# Fitting a minibinder to a haloacid dehalogenase

How does a small protein cover exposed aromatic and aliphatic side chains while accommodating the charged and polar groups among them? That is the problem posed by this site on a 2-haloacid dehalogenase from Micrococcales. All structures and binding outcomes here are computed, and none comes from an assay.

Target sequence: MTETLTPKFITFDMMGTLIKLEWTAEALNLVADRLSSEDAEKFVVTFRNHRENEIIGRYRDYPVIIRDAWQLSCNEWRIEFRQSDVDRLIDALSSWGPHDDVVEPLQRLAAKYPLVVLTNHCDRLVRKNSDRLGVELYRVLTAEQAQAYKPHKAAFRYLFDQLDAKPSDLLHVSAHLWHDWIPAAQLGVEHQAYIDRGFDPLITAPGAYTDTLAGISDRVGA

Starting binder, 89 residues: MYYYDDKIDEELIDALAAAYFGSEDKKDNPEKYDKYSDIFEKNGYKFRFLVFFFLDYLEDNDIDYDEDDDLEELAEAFLKYVKDYLGIF

Modelled complex:
Amino acid sequence: MTETLTPKFITFDMMGTLIKLEWTAEALNLVADRLSSEDAEKFVVTFRNHRENEIIGRYRDYPVIIRDAWQLSCNEWRIEFRQSDVDRLIDALSSWGPHDDVVEPLQRLAAKYPLVVLTNHCDRLVRKNSDRLGVELYRVLTAEQAQAYKPHKAAFRYLFDQLDAKPSDLLHVSAHLWHDWIPAAQLGVEHQAYIDRGFDPLITAPGAYTDTLAGISDRVGA
Amino acid sequence: MYYYDDKIDEELIDALAAAYFGSEDKKDNPEKYDKYSDIFEKNGYKFRFLVFFFLDYLEDNDIDYDEDDDLEELAEAFLKYVKDYLGIF
């Protein structure tokens, strides 16, 4: 079976992995007066695609990424862009809290390890989400601080630099193949836990497996 | 760092698209591949991530290529690497 890991730090993706995302519900509500329910469901997919595409482009502040993705989506569907929609998306985003399976395991892990967040987020908003995690975090590191979003390697190099840590010092925990798992692996983070939130395909390669947050305690003897 | 957005080699994008959809699909639907090379980026974020990682893969392995190289074969090797490593695709 697997050996007990003793990382120096346990690092987490936050939005999606720890914080439950409600983009679909918010976007459907916002466009309900302009699109049929069938078209609104397709619009939501468009909006997600634009958010993801804008993240991997030129660096922009996170609320600007959301605004631009909304603008592109409205343009594509030929509906009116409203800044008030973006303001409501930001307010909603700031109100989202943890998945049901997050707080208790994080408290157990925090009792033994320094917990760090590396998140595609901005400094002025991040605490509205991270404060809901029910633990004291050793560091909350944002794309704004790094001037780079994941999967750009600069985001992970910022993490290593801020912790004065080698990739081998970390256990990185995420629910994202594209944003987290692949770039972390490329940079030498050999210990990762993949949490199945339904965002990306399951990892089925030899030696890889899906974890639960509760199960991570067993891996690190907490 | 915006190297992905600054200079995107369209021939690499086309090679990756051809490999991603497979030779059987390309053989049966040649116009689909031409169409897909121009519009593939419009249909989903996954392909942009694949292009991003393909460029990193080439750089990380010091793969130097030119217009005489079989770019589709390089793309196929990359996708096999991702599939074998991650167990997806």

Each step mutates the incumbent, the best binder so far. Residues belong to the binder unless assigned to the target.

## The C-terminal edge

Problem 1. L86 rests on target I182 and I88 on target L177, while Y2 and D84 make no lasting contact. Would ordering Y2A, D84I, L86I and I88F together give a better binder?

Solution. No, an equivalent one is predicted, so the starting design stays. I86 still meets target I182, but A2, I84 and F88 have no stable partner. The contact lost at 88 appears dispensable.

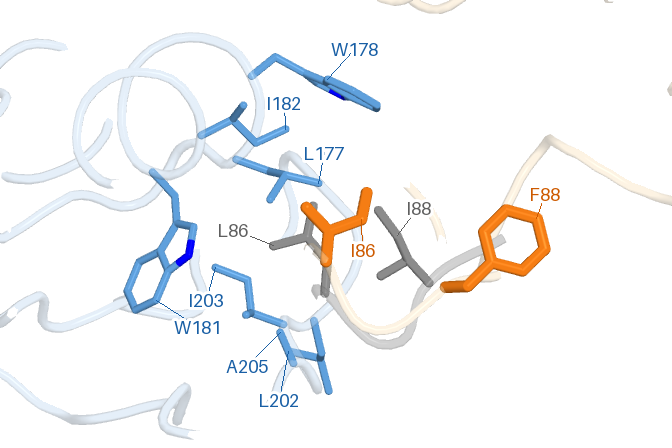
L86I and I88F near target L177, W178 and I182, with old side chains gray, new ones orange and target residues blue. Dashes in these pictures mark polar contacts in a single prediction; a bond that most other predictions lack is treated as absent in the text.

## The face of helix 4

Problem 2. F49, on helix 4, nestles among target E52, I56, P151, W178 and H179. Terminal F89 also touches target W178. Is the F49D, F89I variant worth synthesizing for tighter binding?

Solution. No, it is predicted to bind far worse, and its placement is uncertain. Aspartate would put a negative charge beside target E52 and uncover nonpolar surface, though F89I may share the blame.

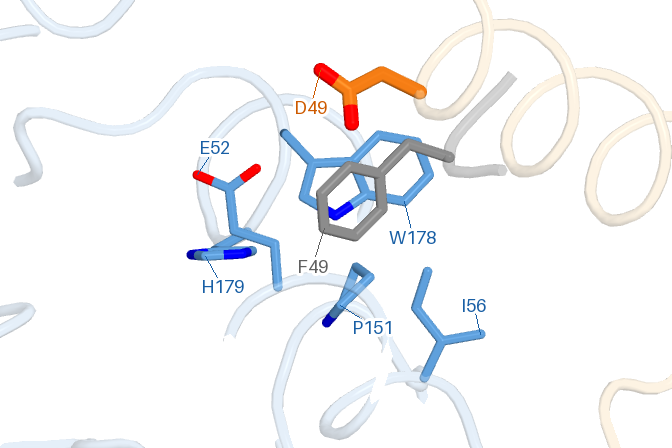
F49D amid target E52, I56, P151, W178 and H179.

Problem 3. F52 lies against target P151 and H152, sharing that proline with F49. Does the F49L, F52W variant outperform the incumbent?

Solution. No, it underperforms in the prediction, with no reliable binding arrangement. Both replacements are hydrophobic, so shape probably matters: leucine lacks a flat ring, and tryptophan may be too large.

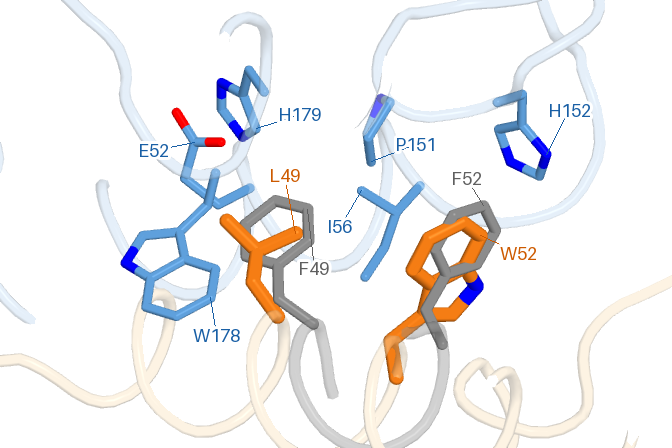
F49L and F52W beside target I56, P151, H152 and W178.

Problem 4. Y45 contacts target N49 and E52, F49 fills the central patch, and F53 covers target P151, W178, I182 and P183. D5 has no regular partner. Do D5H, Y45L, F49Y and F53R together favour or disfavour binding?

Solution. They disfavour predicted binding, and the new contacts cannot be assigned. Burying a hydroxyl at 49 or a charge at 53 could be costly, as could removing the ring at 45.

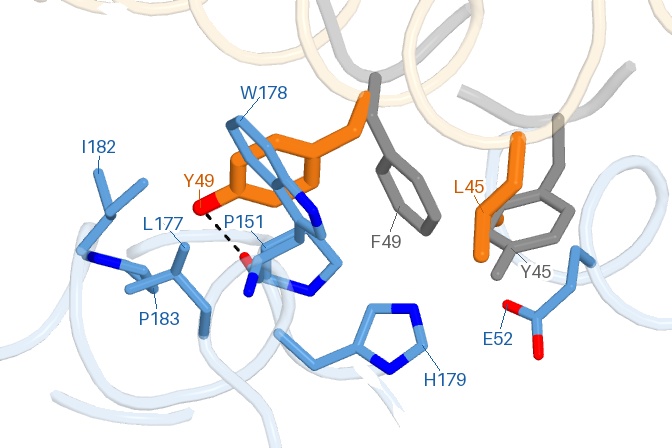
F49Y and Y45L with target E52, P151, W178 and H179.

Problem 5. R48 leans on target N53, while Y45, F49 and F89 present rings to the target. What verdict describes the predicted effect of Y45N, R48I, F49N and F89L?

Solution. Decline. No dependable complex emerges. Removing three aromatic rings plausibly sacrifices too much packing, although no single mutation can be blamed.

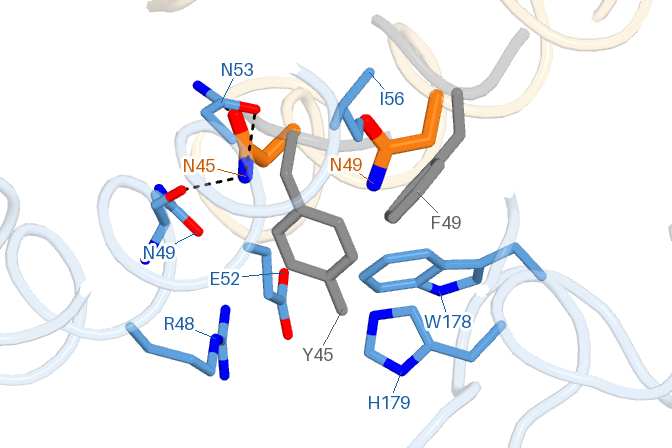
Y45N and F49N facing target R48, N49, E52 and W178.

Problem 6. F53 sits over target P151, W178, I182 and P183, while Y2 makes no lasting contact. Would ordering Y2F with F53Q give a better binder?

Solution. Yes, a better binder is predicted, and it becomes the incumbent. Q53 hydrogen-bonds to the backbone of target W178 and still touches target I182. The binder shifts: D6 reaches target R58, K7 forms a salt bridge with target E54, and F40 meets target W178, while L86 leaves target I182.

Glutamine can both pack and hydrogen-bond, which may suit the border of a hydrophobic patch. F2 has no steady partner, making F53Q the likelier cause, though it is not tested alone.

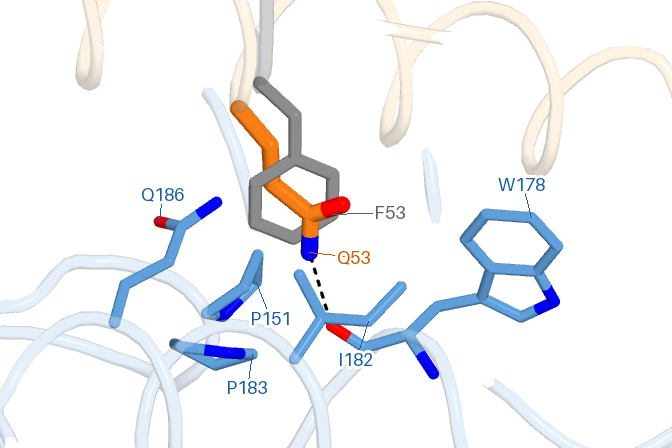
F53Q near target W178, I182 and Q186.

## Around the rim of the aromatic patch

Problem 7. K46 lies along target W178, hydrogen-bonds to the backbone of target F199 and pairs with target D200. Q53 bonds to the backbone of target W178. Is the K46H, Q53L variant worth synthesizing?

Solution. No, predicted binding is far worse, with no settled position on the target. Leucine cannot make glutamine's hydrogen bond, and histidine is shorter than lysine and usually neutral. This step cannot separate those effects.

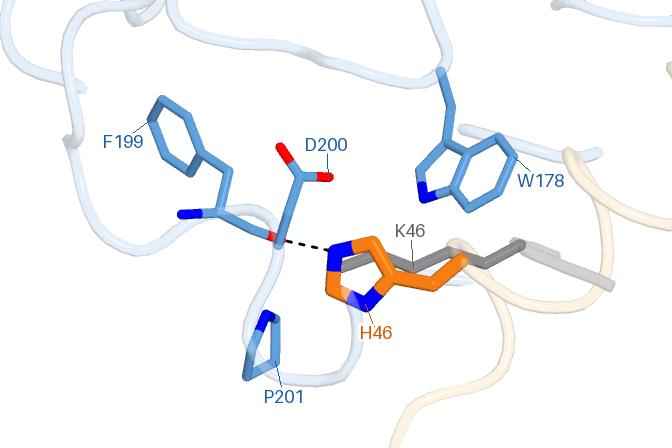
K46H beside target W178, F199, D200 and P201.

Problem 8. N43, in the loop before helix 4, hydrogen-bonds to target R48, and F52 covers target P151 and H152. Does the N43T, F52M variant outperform the incumbent?

Solution. No, it falls far behind in predicted binding, and its contacts are unresolved. Flexible methionine may cover proline less well than a rigid ring, and threonine may not reach the arginine.

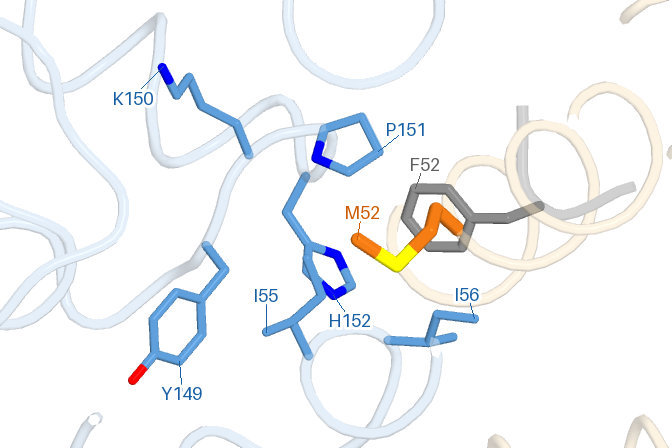
F52M near target I56, P151 and H152.

Problem 9. R48 only grazes target N53 and I56, while D60 forms a salt bridge with target K153. Do R48P and D60W together favour or disfavour binding?

Solution. They strongly disfavour it in the model, which finds no convincing fit. Proline probably distorts helix 4, and tryptophan removes a charge partner from the target's lysine.

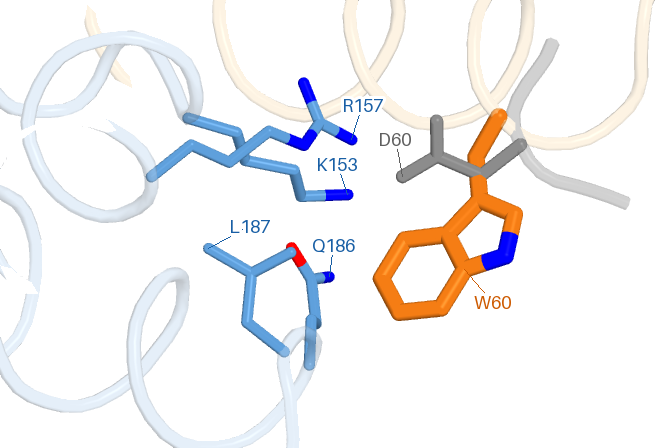
D60W near target K153, R157 and Q186.

Problem 10. F40, on helix 3, and L86 both touch target W178. K42 brushes target V45, R48 and N49, and D56 pairs with target K153. What verdict describes the predicted effect of F40Y, K42L, D56E and L86I?

Solution. Decline, and a large one, leaving the binder's position in doubt. The contacts do not explain it. L86I was tolerated in step 1, although before the binder shifted.

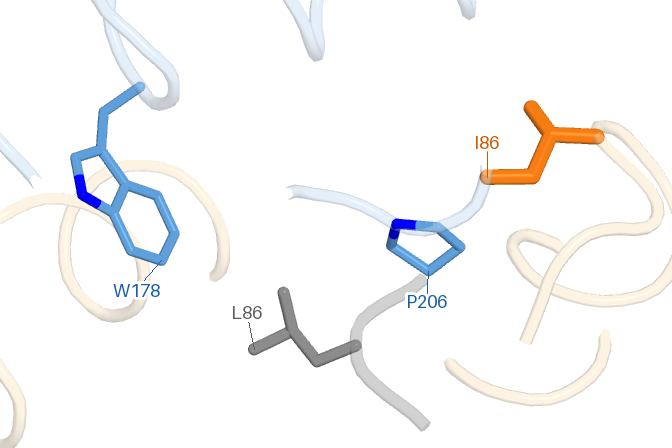
L86I near target W178 and P206, with the variant overlaid on the earlier design's pose.

Problem 11. K46, F49 and L50 all contact target W178, and D60 pairs with target K153. Would ordering K46S, F49I, L50F and D60S together give a better binder?

Solution. No, a far worse binder is predicted, without a trustworthy complex. The serines give up two salt bridges, while the other mutations reshape the packing around the tryptophan. Either could account for the loss.

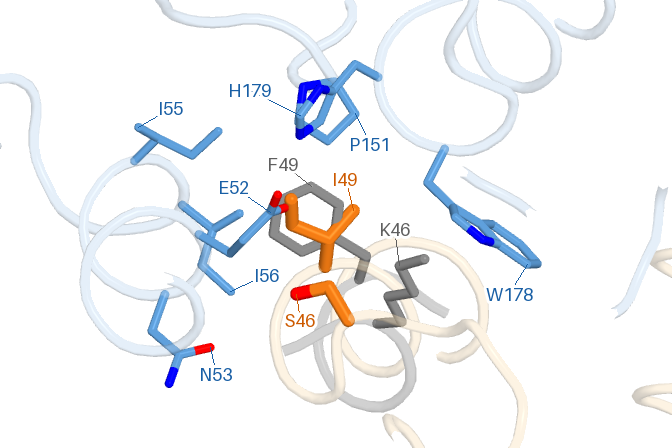
F49I and K46S with target E52, I56, P151 and W178.

Problem 12. D6 touches target R58, K46 contacts target W178, F199 and D200, and D56 pairs with target K153. D28 has no steady partner. Is the D6E, D28L, K46L, D56E variant worth synthesizing?

Solution. Probably not; predicted binding looks unchanged, and the incumbent stays. E6 adds a salt bridge and a backbone hydrogen bond with target R58, and Y45 bonds to target R48. L46 rests on target W178 and P201, E56 merely skims target K153, and L28 remains unengaged.

F40 leaves target W178, and the N43 and Q53 hydrogen bonds disappear. Gains may offset losses, but lysine at 46 appears replaceable.

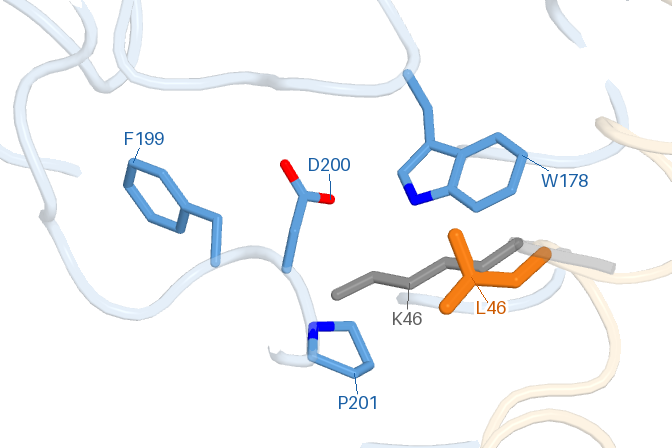
K46L beside target W178, D200 and P201.

## The N-terminal loop and the tryptophan's neighbours

Problem 13. K7 forms a salt bridge with target E54, and L50 sits against target W178. Does the K7L, L50K variant outperform the incumbent?

Solution. No, it underperforms badly in the prediction, and its docking is uncertain. The pair removes a charge from an acidic partner and adds one at a hydrophobic contact, both plausibly costly.

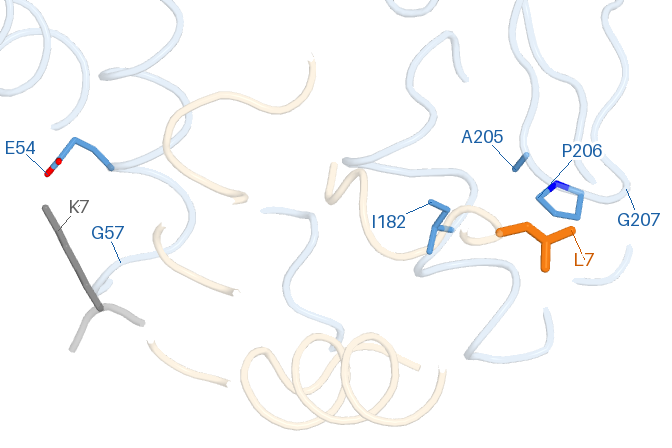
K7L near target E54 and G57, with the variant overlaid on the earlier design's pose.

Problem 14. D6 touches target R58, K7 pairs with target E54, K32 grazes target T204, and K46 spans target W178, F199 and D200. Do D6N, K7R, K32Q and K46H together favour or disfavour binding?

Solution. They strongly favour predicted binding, and this variant becomes the incumbent. N6 makes a backbone-to-backbone hydrogen bond with target R58 and touches target R60. R7 keeps the salt bridge and lies along target E54, despite the like charge of target R60 nearby. H46 packs against target W178 and D200 and hydrogen-bonds to the tryptophan. Q32 has no lasting contact.

Y36 and Y45 gain hydrogen bonds to the backbones of target I203 and F199, respectively. F40 and L86 leave target W178, and Q53 loses its bond to that residue's backbone. Histidine's polar ring may suit a site between tryptophan and aspartate, but the credit belongs to the set. Its presence here shifts suspicion in step 7 toward Q53L.

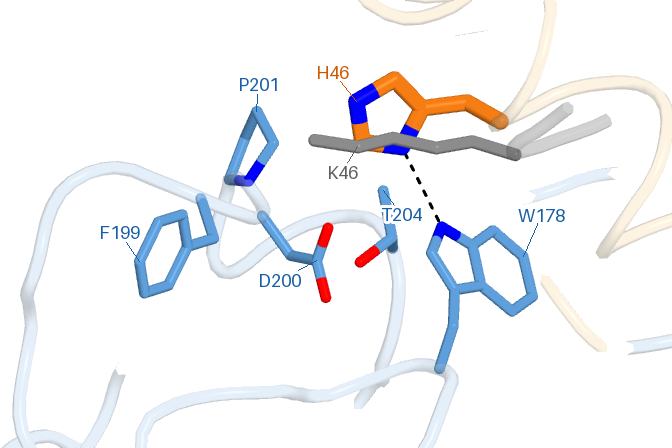
K46H among target W178, F199, D200 and P201.

Problem 15. Q53 now rests on target W178 and hydrogen-bonds to target Q186, while Y4 has no steady contact. What verdict describes the predicted effect of Y4F with Q53L?

Solution. Decline, a steep one, with no well-defined complex. Both variants containing Q53L fare far worse, suggesting that branched, nonpolar leucine fits this partly polar border poorly. Neither isolates it.

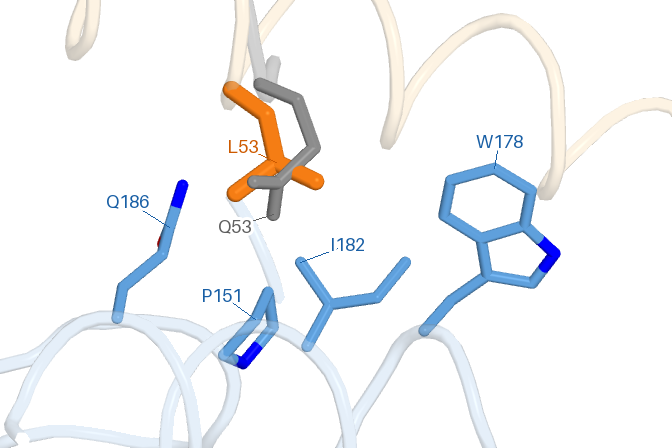
Q53L near target P151, W178, I182 and Q186.

## The whole interface

The best design carries Y2F and F53Q from step 6, plus D6N, K7R, K32Q and K46H from step 14. It is predicted to bind far better than the start, with a confidently modelled interface.

Final sequence: MFYYDNRIDEELIDALAAAYFGSEDKKDNPEQYDKYSDIFEKNGYHFRFLVFQFLDYLEDNDIDYDEDDDLEELAEAFLKYVKDYLGIF

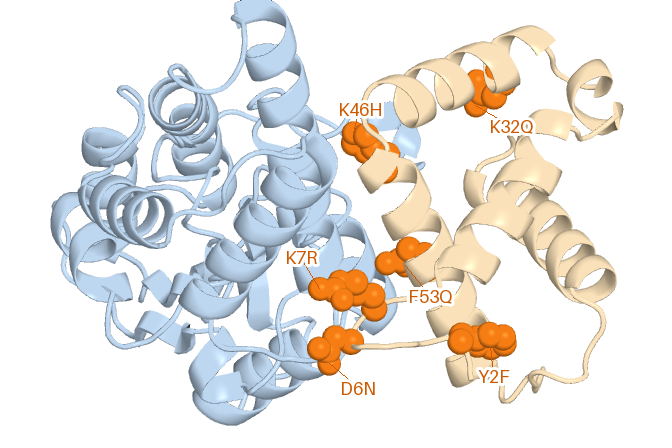
The final complex, with the target pale blue, the binder pale orange and side chains that differ from the start as orange spheres.

The predictions favour an aromatic centre on helix 4. F49 fills the patch around target I56, P151 and W178, F52 covers target P151 and H152, and L50 adds nonpolar contact with target W178. Every variant altering these positions fares worse, though always with other mutations present.

Around that centre, they favour side chains that both pack and hydrogen-bond: Y45 toward target F199 and D200, H46 at target W178, Q53 toward target Q186, and Y36 at target I203. Farther out, they favour complementary charges, with a basic residue at 7 for target E54 and aspartates at 56 and 60 for target K153.

The predictions argue against replacing the central phenylalanines, putting charge at 49 or 50, using leucine at 53, or introducing proline into helix 4.